A binder for this site on a NUDIX domain-containing protein faced a mixed surface, made largely of β-strands, on which hydrophobic side chains lay among polar and charged ones. It had to cover the former without leaving the latter buried and unpaired. All structures and outcomes here were computed, with nothing measured in the laboratory.

Target sequence: MNTRVQTRVSAYAVAVEDGQLLLARLSDASPVFTPGLWHLPGGGIDPGEQPVEALARELREETGLELVAARLLDARTYAVQRHGIDWNLTALFYAVDLKAGAPVVVETDGSTDAAVWIPLADLDDSLLSPAAADALRLLAPSP

Starting binder, a 64-residue minibinder: MNYYSYFFEGKLSPKKLAQLLKEAKALVEKYPAEGENAEEADKKFFEELLAVIQRLFEEEEAEQ

Predicted starting complex, target first:
């Protein structure tokens, strides 16, 4: 039996304020990464969108926050299997500036069930999606 | 270009996925995120990235 395969290009927000990273907890509706892990706000870029447009849309849906500015940081690839689907994900990481406000999940029955600022010092790779863990490493000083 | 899809059917082999990563990182370096032309650079980056992905899928299919 051939496994179904999906290839997706996604944009993710790396927002750091007061030593804290904005993270979104994956719900049981997550199509790609394991539920319960902390992930970056963001998601698939829809046809006709530029990455920054997808970031703005996803940030509103997942965190209720407004995108002010975005800067491309890096691109990574991931191979993930979930629910019988093989995913090839190309993730674009953007450093973002957001309008002030408390995050709140706006979408219902979406892939995100919590949005919070978590101190960088409290983060552990075991709690993070692969993409979020890579973003944390982008924030670390280079050796 | 209303029908441009960012979902691609099929799977890139580990070799092609590694090549995609390599080329994607090269594109990030090629198109600096700051400066006078940052917005235009972002658009060119994404355009070229999608072209790389499409090419790698075509190469994967040809190698079947």
């Amino acid at each position: 039996m051939n496994t179904r395969v999906q290839t997706r290009v996604s944009a993710y927000a790396v927002a750091v304020e007061d030593g804290q990273l904005l993270l979104a907890r994956l719900s049981d509706a997550s199509p790609v990464f394991t539920p319960g892990l902390w992930h970056l706000p963001g998601g698939g870029i829809d046809p006709g969108e530029q990455p920054v447009e997808a970031l703005a849309r996803e940030l509103r849906e997942e965190t209720g926050l407004e995108l002010v500015a975005a800067r491309l940081l890096d691109a990574r690839t991931y191979a993930v299997q979930r629910h019988g689907i093989d995913w090839n994900l190309t993730a674009l990481f953007y450093a973002v500036d957001l309008k002030a406000g408390a995050p709140v999940v706006v979408e219902t029955d979406g892939s995100t069930d919590a949005a919070v600022w978590i101190p960088l010092a409290d983060l552990d790779d075991s709690l993070l999606s692969p993409a979020a863990a890579d973003a944390l490493r982008l924030l670390a000083p280079s050796p | 270009m209303n029908y441009y899809s960012y979902f691609f059917e099929g799977k890139l082999s580990p070799k092609k996925l590694a090549q995609l990563l390599k080329e994607a990182k090269a594109l990030v370096e090629k198109y600096p995120a700051e400066g006078e032309n940052a917005e235009e650079a972002d658009k060119k980056f994404f355009e070229e990235l999608l072209a790389v992905i499409q090419r790698l899928f075509e190469e994967e299919e040809a190698e079947q």

The binder began with an N-terminal loop lying along target residues Val5 to Thr7. Its helix 1 ran across the target strand from Leu72 to Thr77, and its helix 2 faced target Ile45, Pro51 and Leu92. In each round a script changed the template, meaning the best binder so far.

In round 1, L20K+L21F+E34R made predicted binding much weaker, and no reliable complex was modelled. In helix 1, Leu20 and Leu21 had rested against target Thr77 and Arg76, while Glu34, in the following loop, had formed a salt bridge with target Arg71. Charge reversal beside that arginine and a lysine in a packing position were both plausible penalties, but their effects were not separated.

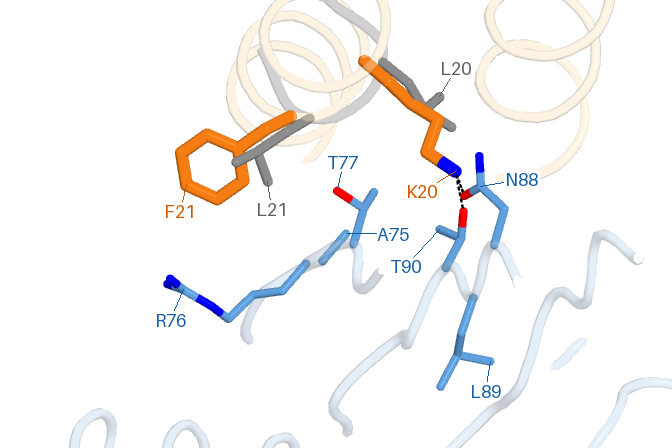
L20K+L21F near target Arg76, Thr77 and Asn88, with old side chains gray, new ones orange and target residues blue. Here and below, any dashes link polar atoms that lie close in one sampled model; the description keeps to bonds found in a majority of the models.

Round 2 introduced L20A+L21V+K25M, and predicted affinity fell sharply. The same leucines were shortened, and helix 1 lost Lys25, which had paired with target Asp74 despite the like charge of target Arg76 nearby. Reduced packing, the missing charge or both could have explained the lack of a dependable pose.

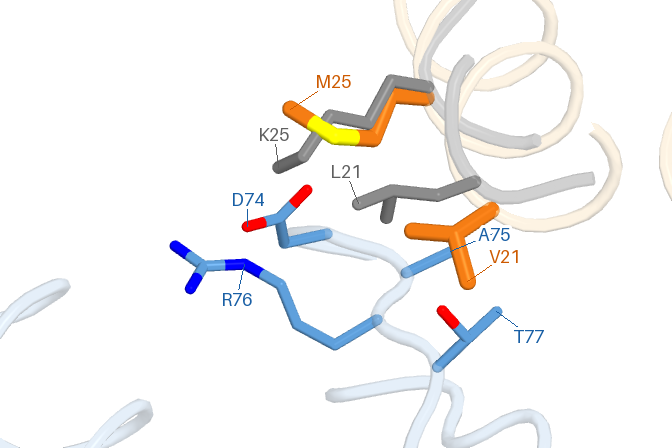
L21V+K25M laid onto the earlier design's pose, beside target Asp74, Arg76 and Thr77.

For K11T, in round 3, predicted binding was stronger. Lys11 in the N-terminal loop had touched target Val5 and formed a salt bridge with Asp86. Thr11 instead fitted against target Gln6, Asp86, Trp87 and Asn88, while binder Leu17 gained contact with target Ala79, and binder Lys43 with target Gln50. The compact side chain probably let the loop settle more closely, outweighing the lost ion pair. This variant became the template.

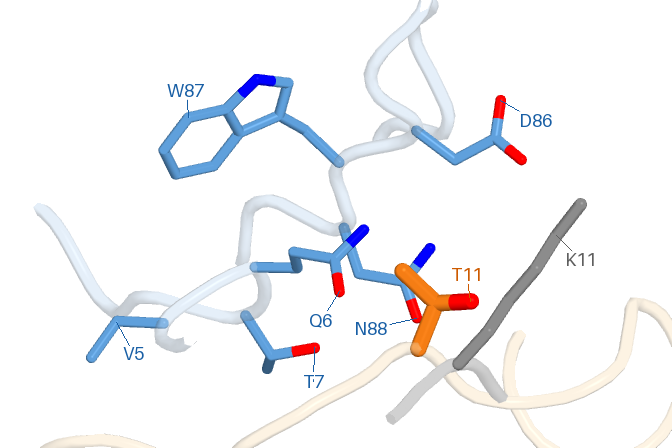
K11T among target Val5, Gln6, Asp86, Trp87 and Asn88.

With E9D+K25N+E34D in round 4, predicted affinity was far lower and the binder could not be placed reliably. Loop residue Glu9 had only grazed target Arg4, but Lys25 and Glu34 had made salt bridges to target Asp74 and Arg71. Asparagine removed the charge needed for one, and the shorter aspartate may not have reached far enough for the other.

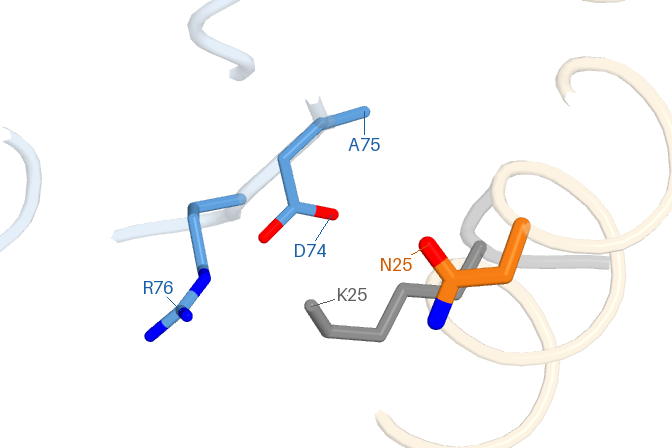
K25N beside target Asp74, Ala75 and Arg76.

Round 5 tested F7Y+V28I+D42E, which left predicted binding essentially unchanged. In the N-terminal loop, Tyr7 kept the phenylalanine's contact with target Val5 and added Arg8. In helix 1, Ile28 added target Ala75 to the valine's contacts with Leu72 and Asp74. Position 42 in helix 2 stayed marginal, and binder Ala33 drew away from target Arg71 and Leu72. Gains and losses may have cancelled, and the template was retained.

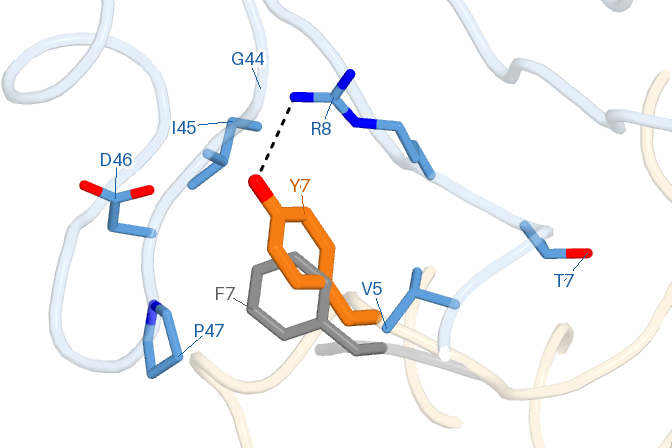
F7Y near target Val5, Arg8 and Pro47.

F8W+L12S+L49N, in round 6, gave much weaker predicted binding and no trustworthy pose. Phe8 had lain against target Thr7, and the backbone of Leu12 had hydrogen-bonded to target Asn88. In helix 2, Leu49 had covered target Leu92. A polar amide was a poor chemical match for that leucine, although the two loop changes could equally have disturbed the fit.

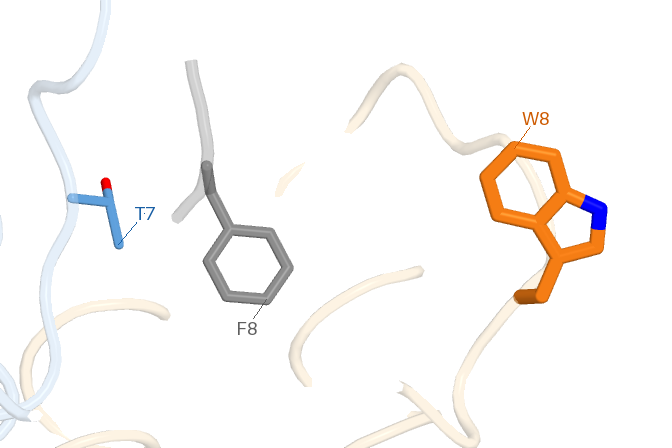
F8W laid onto the earlier design's pose, beside target Thr7.

In round 7, A33V+F45I+F57Y lowered predicted affinity greatly. Loop residue Ala33 had sat against target Arg71 and Leu72. In helix 2, Phe45 had spanned target Leu72 and Leu92, and Phe57 had touched Thr7. The changes added bulk at positions 33 and 57 and removed a broad ring at 45, but without a credible complex none could be singled out.

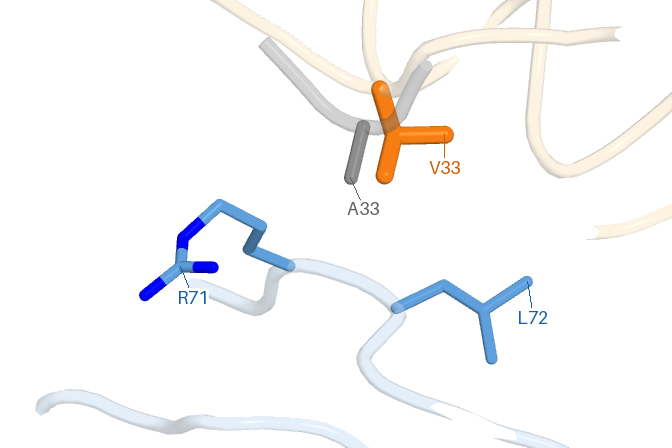
A33V beside target Arg71 and Leu72.

Round 8 made the single change F46L, and predicted binding was far weaker. Phe46 in helix 2 had nestled against target Ile45 and Pro51, whereas the variant had no well-defined placement. Because leucine is also hydrophobic, the result suggested a need for the ring's size and flat face, which suits stacking against proline.

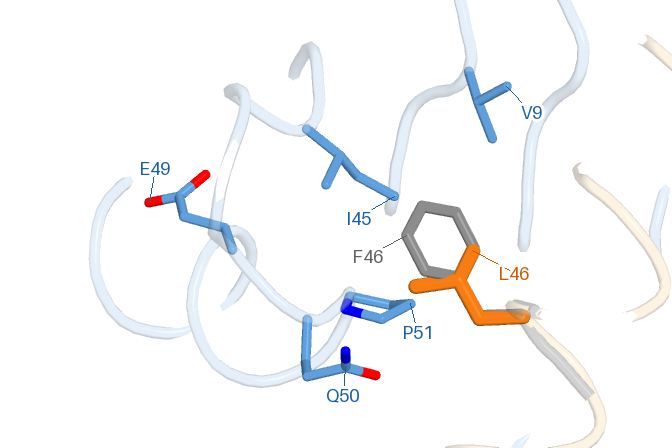
F46L laid onto the earlier design's pose, near target Val9, Ile45 and Pro51.

F8Y+G10H+F57H followed in round 9, and predicted affinity was higher. Tyr8 still lay against target Thr7 and hydrogen-bonded to it, but its backbone-to-backbone bond moved from Thr7 to Gln6. His10 lost the glycine's backbone bond to Thr7, and both new histidines only brushed the target. Binder Tyr6, meanwhile, gained hydrogen bonds to target Thr7 and the Ile45 backbone, along with packing against Val9. A reseated N-terminal loop seemed the likely benefit, though no single change could be credited. All three were carried forward in the new template.

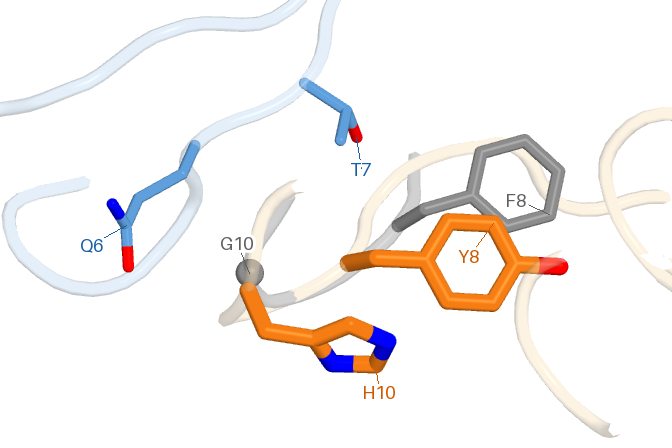
F8Y+G10H beside target Gln6 and Thr7.

In round 10, K25W left predicted binding much weaker, with no reliable pose. Tryptophan could not replace the salt bridge from Lys25 to target Asp74, and it brought a bulky ring to a charged patch. Any relief from repulsion by target Arg76 was apparently too small to compensate.

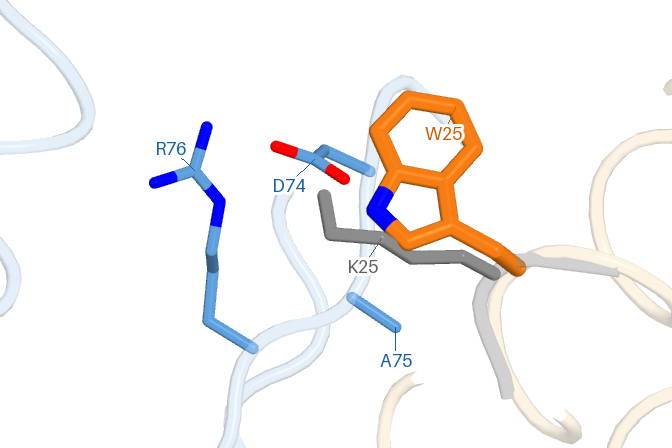
K25W beside target Asp74, Ala75 and Arg76.

Round 11 combined F46I+L49M+H57Y in helix 2, and predicted affinity dropped steeply. In this template Phe46 had contacted target Ile45, Pro51 and Leu92, Leu49 had also met Leu92, and His57 had scarcely reached Thr7. No convincing complex remained. Loss of the ring at position 46 echoed round 8, although the other changes may have contributed.

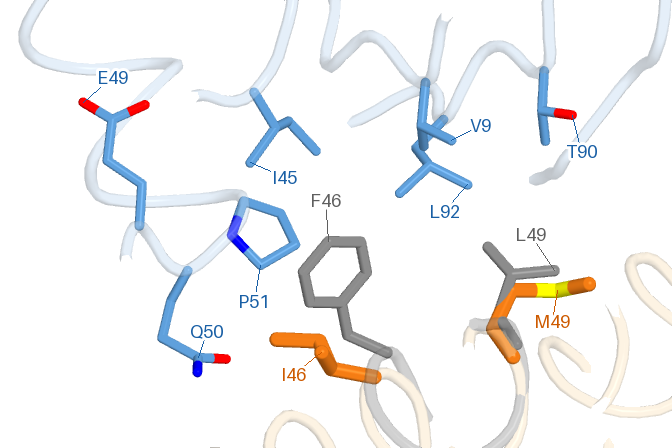
F46I+L49M laid onto the earlier design's pose, near target Ile45, Pro51 and Leu92.

After K25R in round 12, predicted affinity was about the same. Arginine reproduced both the salt bridge to target Asp74 and the proximity to target Arg76. Since every variant with a neutral residue here had fared badly, a long, positively charged side chain appeared to be what mattered. The template kept Lys25.

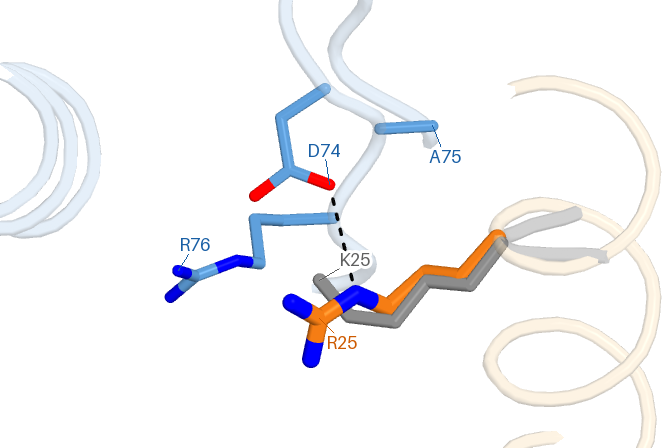
K25R beside target Asp74, Ala75 and Arg76.

Round 13 tested V28L, for which predicted binding was weaker. Leu28 touched target Leu72 and Asp74 just as valine had, and binder Lys25 gained a hydrogen bond to the backbone of target Ala75. Farther away, however, binder Tyr6 and Tyr8 lost their backbone bonds to target Thr7, and binder Glu9 left target Arg4. Leucine may have shifted the binder slightly. Isoleucine had been tolerated alongside other changes in round 5, hinting that β-branching mattered more than size.

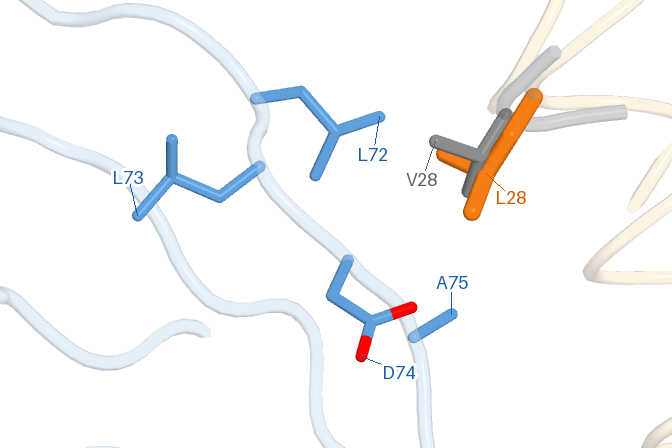
V28L near target Leu72, Asp74 and Ala75.

L21R+D42F+F45Q, in round 14, produced a far lower predicted affinity and no dependable placement. Arginine replaced a leucine that had lain against target Arg76, inviting repulsion. Phenylalanine could not supply the hydrogen bond that Asp42 made to target Tyr94 in this template, and glutamine put a polar group where Phe45 had covered target Leu72 and Leu92. Any of these might have sufficed.

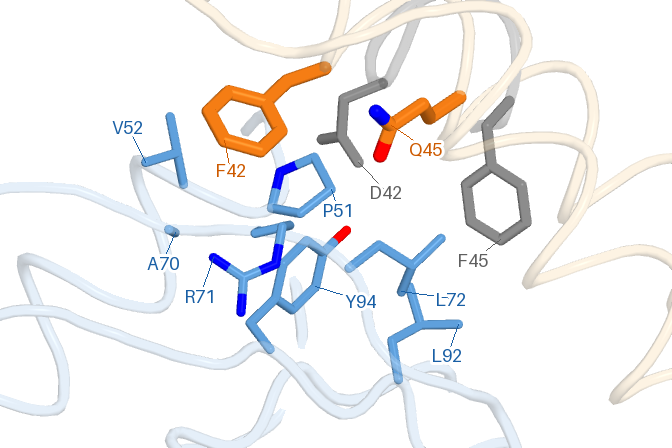
D42F+F45Q near target Val52, Leu72, Leu92 and Tyr94.

In round 15, Y8S weakened predicted binding. Tyr8 had packed against target Thr7 and hydrogen-bonded through its backbone to Gln6 and Thr7, whereas serine only skimmed Val5. Binder Tyr6 also lost the contacts it had gained in round 9, and a new hydrogen bond from binder His57 to target Thr7 did not compensate. The ring at position 8 probably helped to hold the surrounding loop in place.

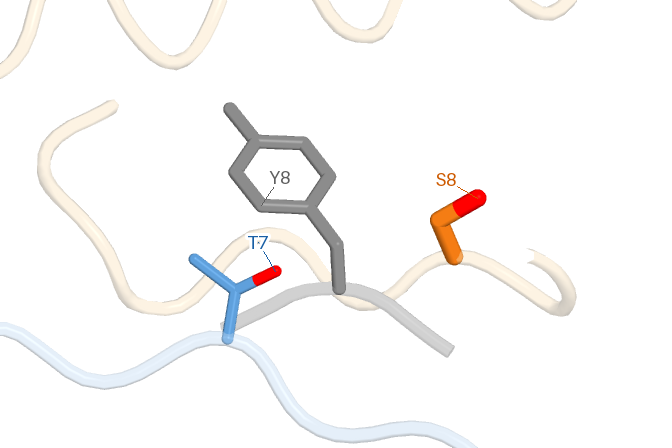
Y8S beside target Thr7.

Round 16 introduced L49Y, and the prediction was for much weaker binding. Leu49 had fitted against target Leu92, but the tyrosine variant yielded no credible complex. The space between helix 2 and the target sheet may have been unable to accept a longer, rigid ring with a polar tip.

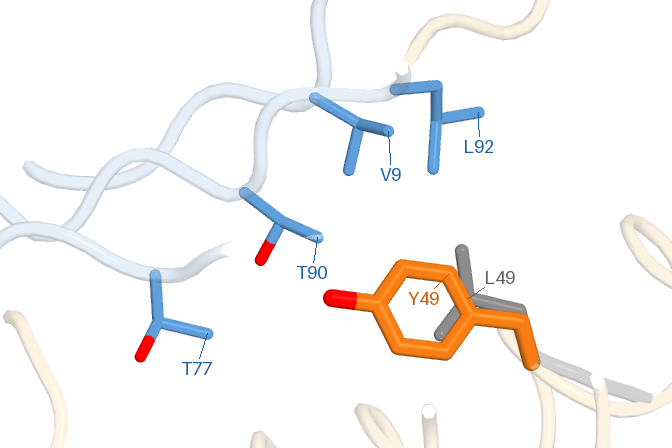
L49Y laid onto the earlier design's pose, near target Val9, Thr77, Thr90 and Leu92.

With E9D+L20I+I53V in round 17, predicted affinity was far lower and the pose became uncertain. Glu9 had contacted target Arg4, Leu20 had rested on target Thr77, and Ile53 in helix 2 had lightly touched target Val9 and Thr90. All three changes were conservative, and these contacts did not readily explain so large a loss.

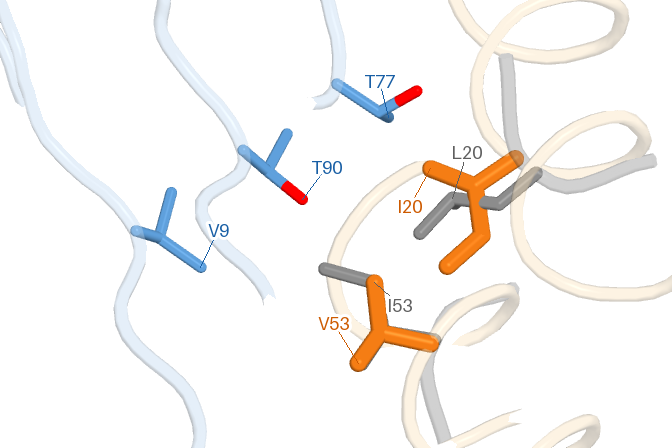
L20I+I53V laid onto the earlier design's pose, near target Val9, Thr77 and Thr90.

In round 18, T11H+L12Q+D42I made predicted binding far weaker, again without a reliable complex. Histidine was bulkier than the threonine that had fitted against target Asp86, Trp87 and Asn88. Glutamine may have unsettled the backbone bond from position 12 to Asn88, and isoleucine removed the hydrogen bond from Asp42 to target Tyr94. Their separate contributions remained unknown.

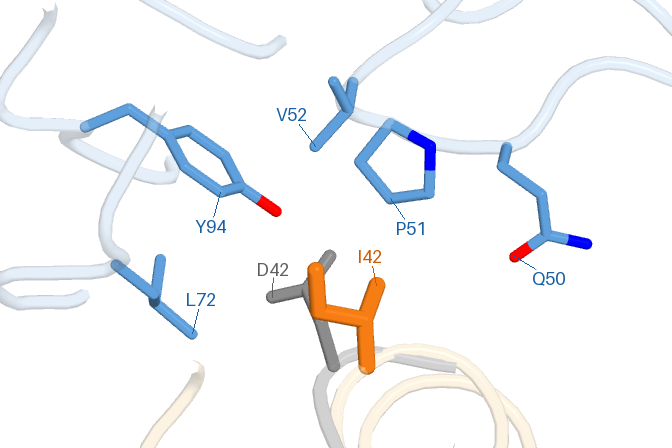
D42I near target Gln50, Val52, Leu72 and Tyr94.

Round 19 tested F45T, and predicted affinity was much lower. Phe45 had bridged target Leu72 and Leu92, but threonine reached only Leu72. Binder Phe46 and Leu49 picked up contacts with target Val9 and Thr90, respectively, while binder Tyr6 and Tyr8 lost their backbone bonds to target Thr7. Helix 2 probably shifted without the ring's support, at the N-terminal loop's expense. This agreed with the poor outcomes of the variants containing isoleucine or glutamine here.

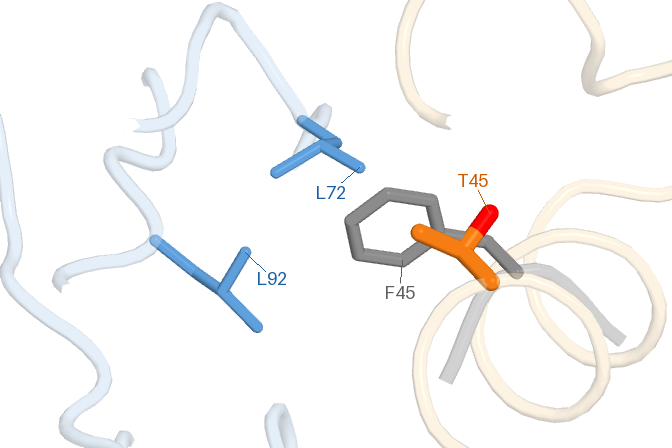
F45T beside target Leu72 and Leu92.

The best design overall was the template from round 9, carrying F8Y+G10H+K11T+F57H. Its predicted binding was far stronger than that of the starting binder, and its interface was modelled with confidence.

Final binder: MNYYSYFYEHTLSPKKLAQLLKEAKALVEKYPAEGENAEEADKKFFEELLAVIQRLHEEEEAEQ

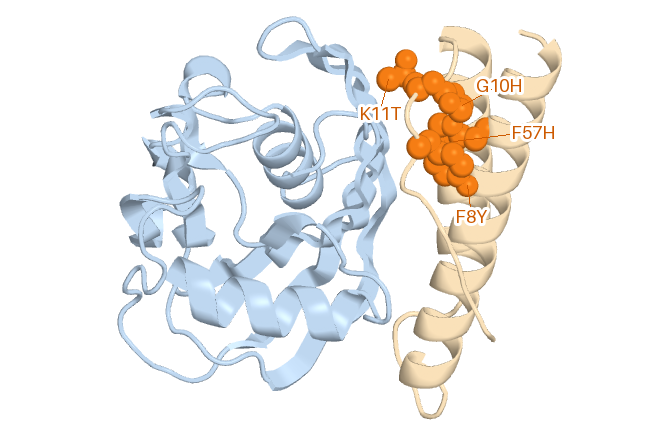
The final complex, with the target pale blue, the binder pale orange and side chains that differ from the start as orange spheres.

Taken together, the predictions favored a closely fitted hydrophobic center on helix 2, with phenylalanine at binder position 45 across target Leu72 and Leu92, phenylalanine at 46 against target Ile45, Pro51 and Leu92, and leucine at 49. On helix 1 they favored lysine or arginine at 25 opposite target Asp74, and valine, or possibly isoleucine, at 28. In the N-terminal loop they favored compact threonine at 11 and a ring such as tyrosine at 8, with the backbone of binder Tyr6 and Tyr8 bonded to target Thr7.

The case for keeping binder Leu20 and Leu21 against target Thr77 and Arg76, Glu34 opposite target Arg71, and Asp42 beside target Tyr94 was less certain, because these were only changed in combination. The clearest things to avoid, according to the predictions, were smaller, non-aromatic side chains at binder positions 8, 45 and 46, tyrosine at 49, leucine at 28, and a bulky neutral residue in place of the positive charge at 25.